# Design review: a nanobody against a Lactobacillaceae acyltransferase

The target is an acyltransferase from Lactobacillaceae, possibly a single domain of the protein.

Target sequence: MNISKFLSMNNIIKSKLKIIFFKIIYHHQLFGAKSIRFRKRFNIQIGKYGRVYIGNRVFFNNDVSVNALECISIGDDVIIGENVKIYDHNHVFGGDSQVVEKHKFKTSPIKIGDNVWIGSNVTILKGVTIGDRSIISAGSVINKDVSSDVIYQQKRISNETVITYYD

Starting nanobody (numbered sequentially, like the target): DVQLVESGGGLVQAGGSLGLSCAASGTISSVLAMGWYRQAPGKQREMVATSRFFGITLYADSAKGRFTISRDNAKNTVYLQMNSLKPEDTAVYYCNYILSADFEFIGEYWGQGTQVTVSS

The two are predicted to dock like this:
Amino acid sequence: MNISKFLSMNNIIKSKLKIIFFKIIYHHQLFGAKSIRFRKRFNIQIGKYGRVYIGNRVFFNNDVSVNALECISIGDDVIIGENVKIYDHNHVFGGDSQVVEKHKFKTSPIKIGDNVWIGSNVTILKGVTIGDRSIISAGSVINKDVSSDVIYQQKRISNETVITYYD
Amino acid sequence: DVQLVESGGGLVQAGGSLGLSCAASGTISSVLAMGWYRQAPGKQREMVATSRFFGITLYADSAKGRFTISRDNAKNTVYLQMNSLKPEDTAVYYCNYILSADFEFIGEYWGQGTQVTVSS
């Protein structure tokens, strides 16, 4: 076994151990995840009432996090790029407490379909459904549903303003 | 830059067979999908068959059981074997590649088309 194959096998073993760990600590909240693969710093956080469903043949690249307070479901045959963040909740701002910090959230379930490709640095926000066979361009912030069978791209417009210097 | 070249079209009698191929050249990044679409005169372009990542294949209802898509990733080539051809399969056939190039870019590329004519 050469050094390259040893390092690759070691990474596979570490990934299997990590998913077993998640299944133990979230045993009534994490479902499926039978044939997933992931790279470094993949994380799943499930709140007290949260549920996460992950289908077969799902790949999570580096620094992906899945953060569920209600429900996040991911279908089969999905590729998720680096630094993708998935949140089915948002902080509720306001309140009048001067003594005790309060953490309140609004939640809405997220559904990611089958055979979806999600580019790097995508943020998926609460209540979003991403249709089957869609391709999400990198850097998108998904705050509304995405149809099946589309390439979803967010157009960026930039401006340049000359800096004015004063004496 | 990516160029797609279709070949294998032509004239065939109803009930016959044709094999189409589409080779991609240029800077080829990660391939998300390779597929075949067709457009008959006066009609909209329609999907015929698509081979996607994870080996998922899709066929239009009109193609199921008669057409077979296959791919050779080493040659960046997609094939469409068309059997039991009917006059209604007469169309210009286009190959389509969807590529993930660079961190932020999704490219969709089309060939120039190859004519398939099925005589009765």

All structures and binding effects described here are inferred by computation, and none has been measured.

## 1. Candidate I106G

The starting design is the first incumbent, the design to beat. Its CDR3 residue I106 rests against target W117, I135, S137 and I151, and I106G removes that side chain.

The candidate ranks about level with the incumbent and is not kept. G106 holds no lasting contact, but binder F103 now meets target N61, G81 and W117. CDR3 appears able to rearrange, with one hydrophobic side chain making up for the loss of another.

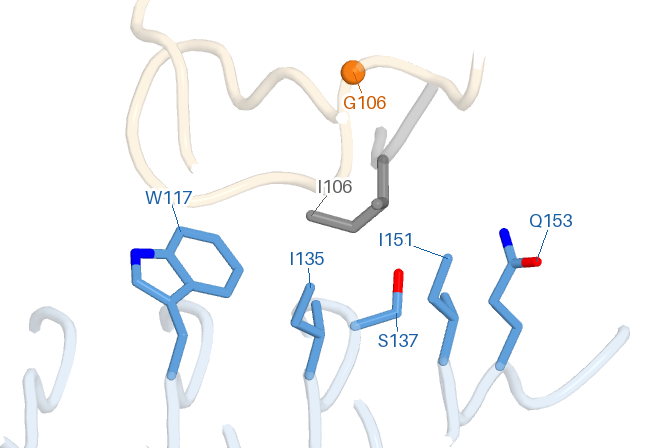
I106G beside target W117, I135, S137, I151 and Q153, with the old side chain in gray, the new residue in orange and the target in blue. Here and below, any dashes link polar atoms that lie close in one sampled model; the text counts only contacts that most of the models share.

## 2. Candidate I56V, L58Y, F103S, F105Y

In CDR2, I56 lies against target D77 and N115, and L58 against target R133. In CDR3, F103 only grazes target A138, and F105 has no persistent partner.

Together, the four mutations are predicted to improve binding, and the candidate becomes the incumbent. V56 keeps only D77, while Y58 spans target N115 and R133, and binder R52 adds packing against N115. S103 still grazes A138, and Y105 brushes target Q153.

Tyrosine plausibly suits position 58 because its broad ring and polar tip match the flat, polar ends of asparagine and arginine. Serine at 103 also removes a greasy ring that was doing little. No mutation is tested alone, so the gain belongs to the set.

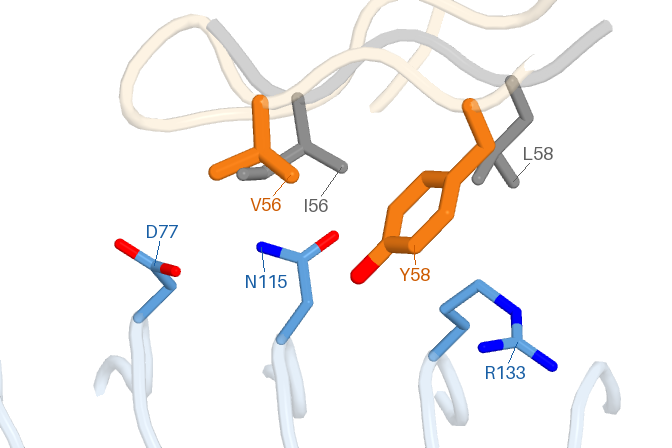
I56V and L58Y with target D77, N115 and R133.

## 3. Candidate V31I

V31, in CDR1, makes no sustained contact with the target. V31I lengthens it by one carbon.

Predicted binding is essentially unchanged, and the incumbent stays. I31 does not engage the target either, so the extra carbon seems to have nothing to bury itself against.

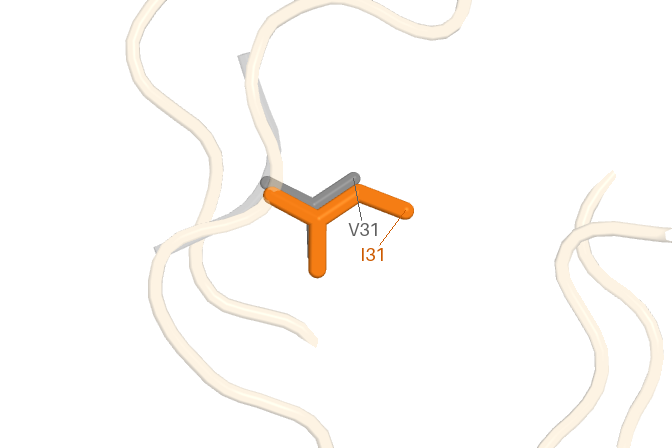
V31I, with no target residue near enough to be drawn.

## 4. Candidate L32M, F54M, I98M, E108Y

All four positions touch hydrophobic residues on the target's strands. L32 in CDR1 sits on target W117 and I135, and F54 in CDR2 on target D77, V78 and I79. In CDR3, I98 meets target I135 and I151, and E108 meets I151.

This combination ranks far worse and is dropped. M32, M98 and Y108 keep their predecessors' partners, while M54 exchanges V78 for target R57. Binder E104 gains a salt bridge to target R156, but binder S100 and I106 both lose W117.

The contacts alone do not explain so large a fall. One possibility is that three flexible methionines fit less snugly, and cost more to hold in place, than the branched and aromatic residues they replace.

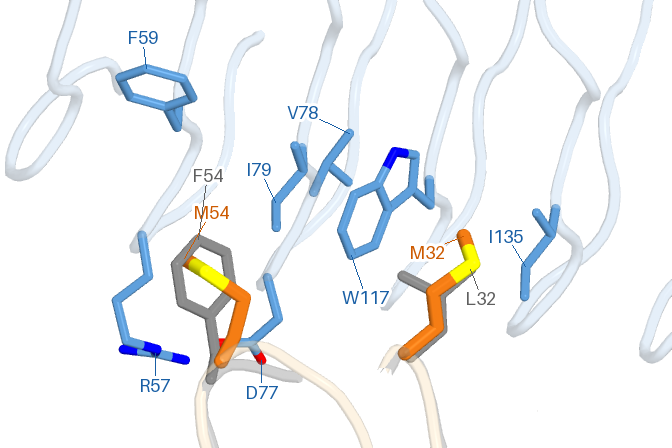
F54M and L32M with target R57, F59, D77, V78, I79, W117 and I135.

## 5. Candidate I98Y

Binder I98 lies against target I135 and I151, an aliphatic patch on the strands. I98Y puts a larger aromatic side chain with a hydroxyl there.

The mutation is predicted to destabilize the complex severely, so I98 remains. The candidate cannot be placed reliably on the target. Tyrosine is probably too bulky for a space that a compact, branched side chain fills well.

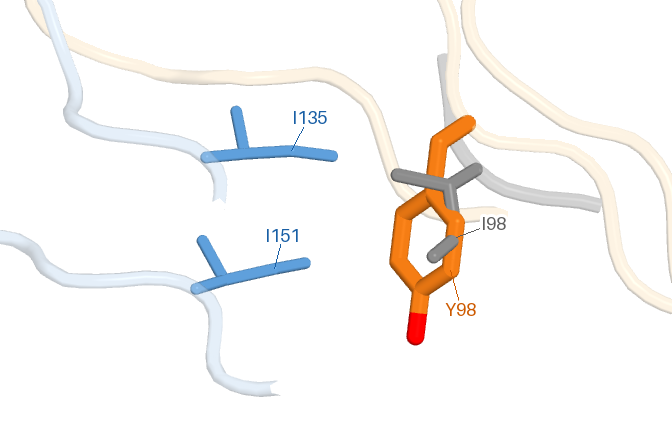
I98Y with target I135 and I151.

## 6. Candidate V56E

V56 in CDR2 touches D77, on a target loop. V56E replaces this small nonpolar side chain with a longer, acidic one.

The candidate ranks far below the incumbent and is rejected, with no dependable binding mode to inspect. Repulsion between E56 and target D77 is the likely cause. Isoleucine and valine, which both fit here in the models, carry no charge.

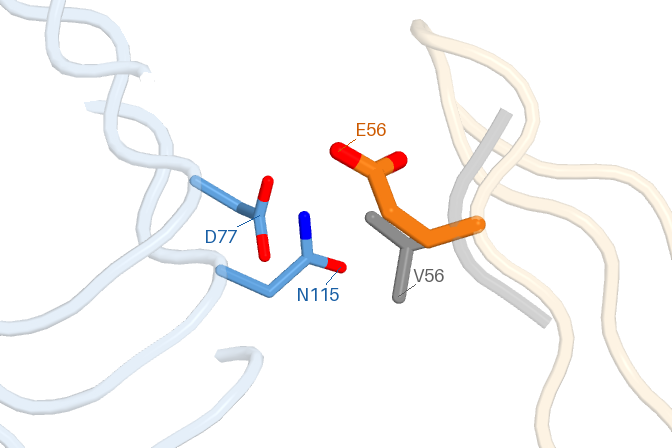
V56E laid onto the earlier design's pose, with target D77 and N115.

## 7. Candidate F54I

The ring of binder F54 covers target D77, V78 and I79. F54I keeps the position hydrophobic but makes it smaller and branched.

The swap is predicted to impair binding, and F54 is retained. I54 still reaches D77 and I79 but loses V78. A broad, flat ring seems to cover this stretch better than an aliphatic side chain, which agrees with the methionine in candidate 4, although that came with other mutations.

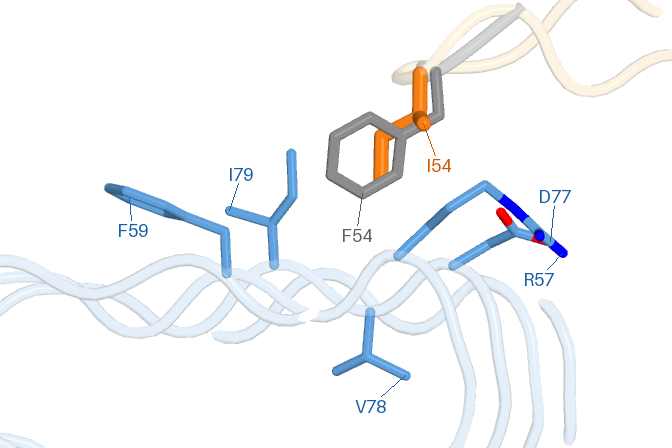
F54I with target R57, F59, D77, V78 and I79.

## 8. Candidate R52P, S100A, Y105F, I106L

R52 in CDR2 hydrogen-bonds to the backbone of target N115 and R133, makes a further bond to N115, and lies against both residues. In CDR3, S100 touches target W117 and Y105 brushes target Q153. Binder I106 contacts target W117, I135, S137 and I151, and its backbone hydrogen-bonds to Q153.

Predicted binding is much poorer, and the incumbent stands. No trustworthy arrangement of the complex emerges. R52P is the main suspect, because proline cannot donate any of arginine's hydrogen bonds and may distort CDR2. The other three mutations are conservative, but their effects cannot be separated from it.

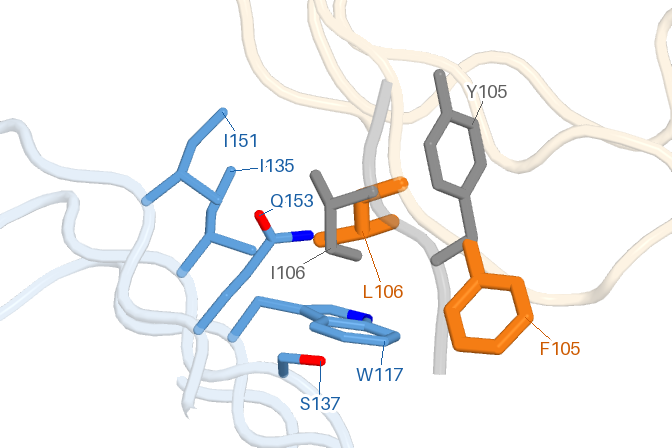
I106L and Y105F laid onto the earlier design's pose, with target W117, I135, S137, I151 and Q153.

## 9. Candidate D102G

D102 in CDR3 has no regular contact with the target. D102G removes its negative charge and frees the backbone.

This single mutation ranks better and gives a new incumbent. G102 only skims target W117, and the larger changes lie elsewhere. Binder S103 now sits against target S120, forms a backbone-to-backbone hydrogen bond with it, and also hydrogen-bonds to target E82. Meanwhile, binder I106 loses target W117 and I135, and binder F53 loses target V116.

Glycine probably lets CDR3 adopt a shape that brings S103 to the target. Removing an acid from a loop that approaches E82 may help too.

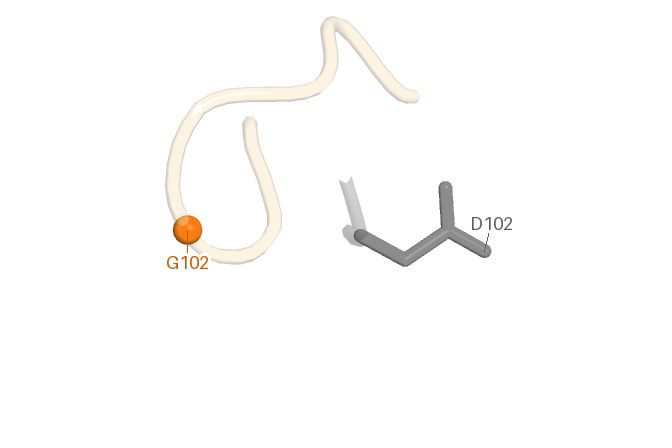
D102G with the old binder laid onto the new pose and no target residue near enough to be drawn.

## 10. Candidate V31I

V31I returns, this time on the incumbent carrying G102. Binder V31 still has no steady partner on the target.

The ranking hardly moves, and valine stays. I31 again finds no lasting contact, so two backgrounds suggest that this small size change in CDR1 is immaterial.

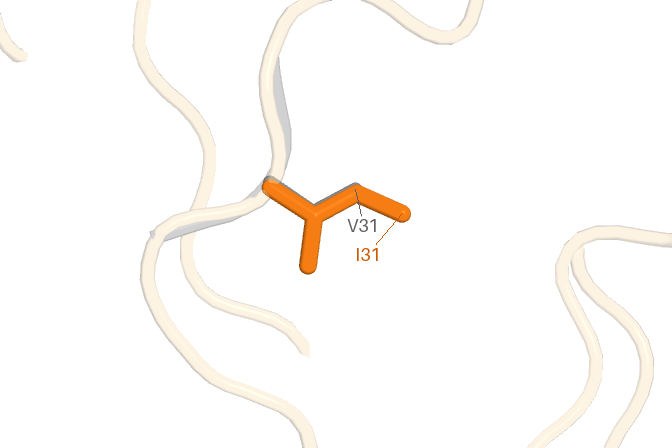
V31I, shown without target residues because none is close enough.

## 11. Candidate F54H, Y58K

Both mutations fall in CDR2. In the incumbent, F54 rests on target D77 and I79, and Y58 on target N115 and R133.

The pair is predicted to impair binding sharply and is discarded. The modelled placement is too uncertain to read contacts from. Histidine offers I79 a smaller, more polar ring, while lysine gives up the aromatic surface and could bring a positive charge next to R133. Either or both may be responsible.

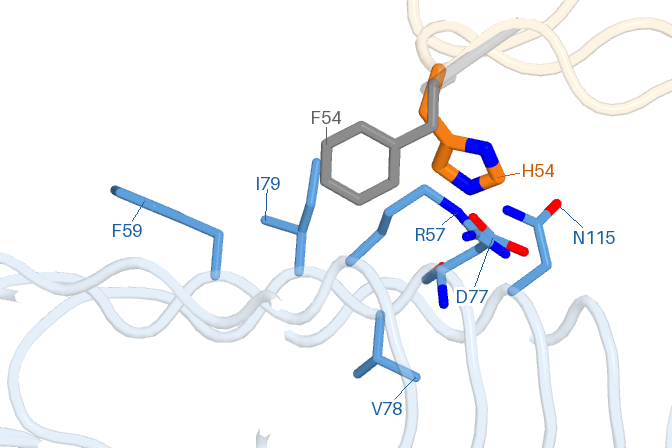
F54H laid onto the earlier design's pose, with target R57, F59, D77, V78, I79 and N115.

## 12. Candidate A101S, E108P

In CDR3, A101 makes no consistent target contact, and E108 leans on target I151. The mutations add a hydroxyl at the first position and a rigid, uncharged ring at the second.

They are predicted to stabilize the complex, and the candidate takes over as incumbent. S101 remains off the target, and P108 keeps I151. Binder E104 now lies against target S137 and hydrogen-bonds to it and to the backbone of target A138. Binder S103 gives up its bond to target E82 and its packing against target S120, though the backbone bond to S120 survives. Binder Y105 loses its packing against target Q153.

Proline may be a better neighbor for the nonpolar I151 and may steady CDR3 so that E104 can engage. S101 could also shape the loop, so neither mutation earns the credit alone.

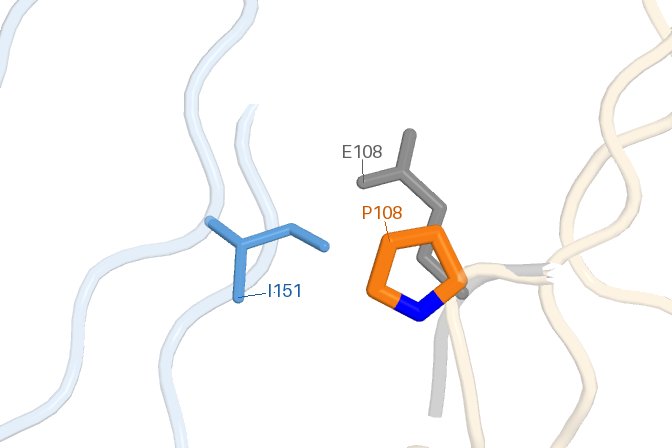
E108P with target I151.

## 13. Candidate R52Y, S100L, S103N, Y105L

Binder R52 holds its hydrogen bonds to target N115 and R133. In CDR3, S100 lightly touches target W117, and S103 pairs its backbone with that of target S120. Binder Y105 now lies across target I135, S137 and I151 and hydrogen-bonds to target Q153.

The candidate falls far down the ranking and is not adopted. It yields no credible bound structure. Tyrosine is unlikely to reproduce the several bonds of R52, and leucine at 105 has neither the ring nor the hydroxyl. The larger residues at 100 and 103 could also crowd the loop. Both candidates that replace R52 fare very badly, but each carries three other mutations.

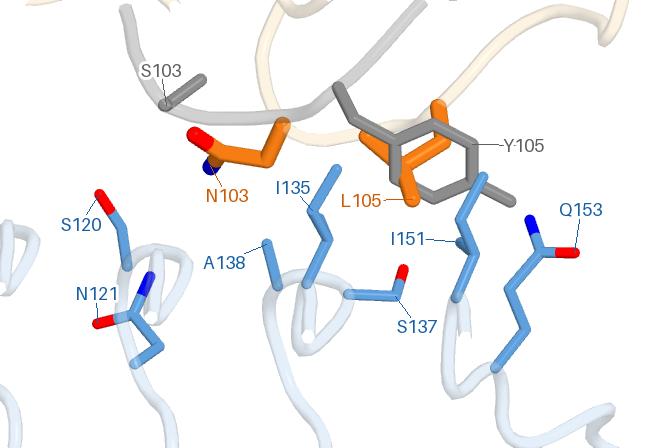
Y105L and S103N with target S120, N121, I135, S137, A138, I151 and Q153.

## 14. Candidate L32G

L32 in CDR1 nestles against target W117 and I135. L32G deletes its side chain.

A large loss of binding is predicted, so leucine stays. The nanobody no longer settles into a well-defined position. Glycine probably leaves a gap over these hydrophobic residues and may loosen CDR1. Unlike the deletion at 106 in candidate 1, this one appears to go uncompensated.

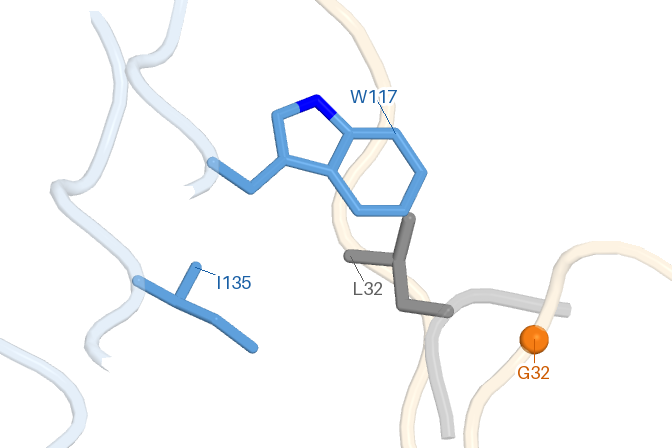
L32G with target W117 and I135.

## 15. Candidate F53N

F53 in CDR2 contacts target V78, I79, N115 and W117. F53N substitutes a small polar amide for its ring.

This ranks far worse, and the incumbent holds. The candidate's position on the target is unresolved. Asparagine is probably too short and too polar to bridge the hydrophobic residues of two strands as phenylalanine does.

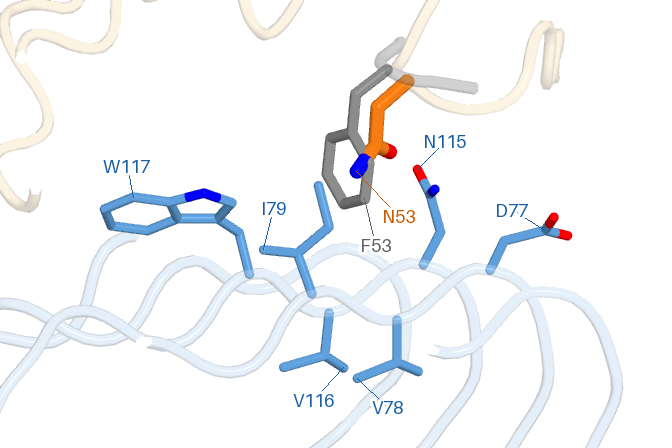
F53N laid onto the earlier design's pose, with target D77, V78, I79, N115, V116 and W117.

## What the predictions favor against this target

Candidate 12 is the best design overall. It carries I56V, L58Y, A101S, D102G, F103S, F105Y and E108P, ranks far better than the start, and has a confidently predicted interface.

Final sequence: DVQLVESGGGLVQAGGSLGLSCAASGTISSVLAMGWYRQAPGKQREMVATSRFFGVTYYADSAKGRFTISRDNAKNTVYLQMNSLKPEDTAVYYCNYILSSGSEYIGPYWGQGTQVTVSS

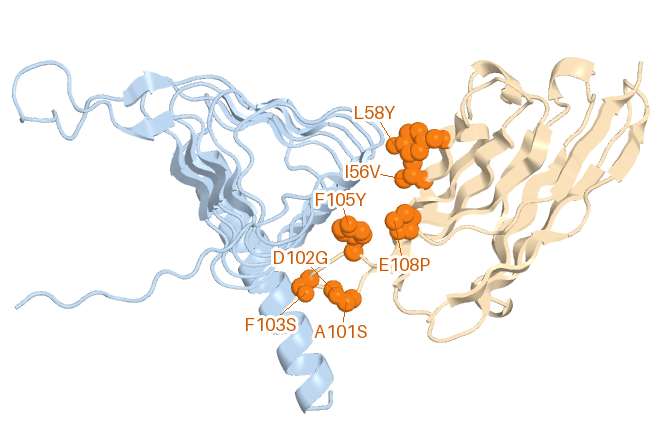
The final complex, with the target in pale blue, the binder in pale orange and side chains that differ from the start as orange spheres.

The predictions favor well-fitted hydrophobic cover on the target's strands. Single mutations give the clearest evidence for binder L32 on target W117 and I135, the ring of binder F53 across target V78, I79 and W117, the ring of binder F54 on target I79, and a compact binder I98 on target I135. Binder Y105 and P108 extend that cover to target I151.

At the target's loops, the models favor hydrogen-bonding partners. Binder R52 bonds to target N115 and R133, with binder Y58 alongside. Binder S103 pairs with the backbone of target S120, binder E104 with target S137 and A138, and binder Y105 with target Q153. Support for these side chains comes from contacts and grouped mutations, so it is less direct. Binder position 56 favors a small, uncharged residue beside target D77, and glycine at binder position 102 seems to help through loop shape.

On the binder, the predictions argue against an acid at 56, a bulky ring at 98, loss of the side chain at 32, smaller or polar replacements at 53 and 54, and, more tentatively, replacing R52. Valine and isoleucine look interchangeable at 31, and I106 makes no steady contact in the final model.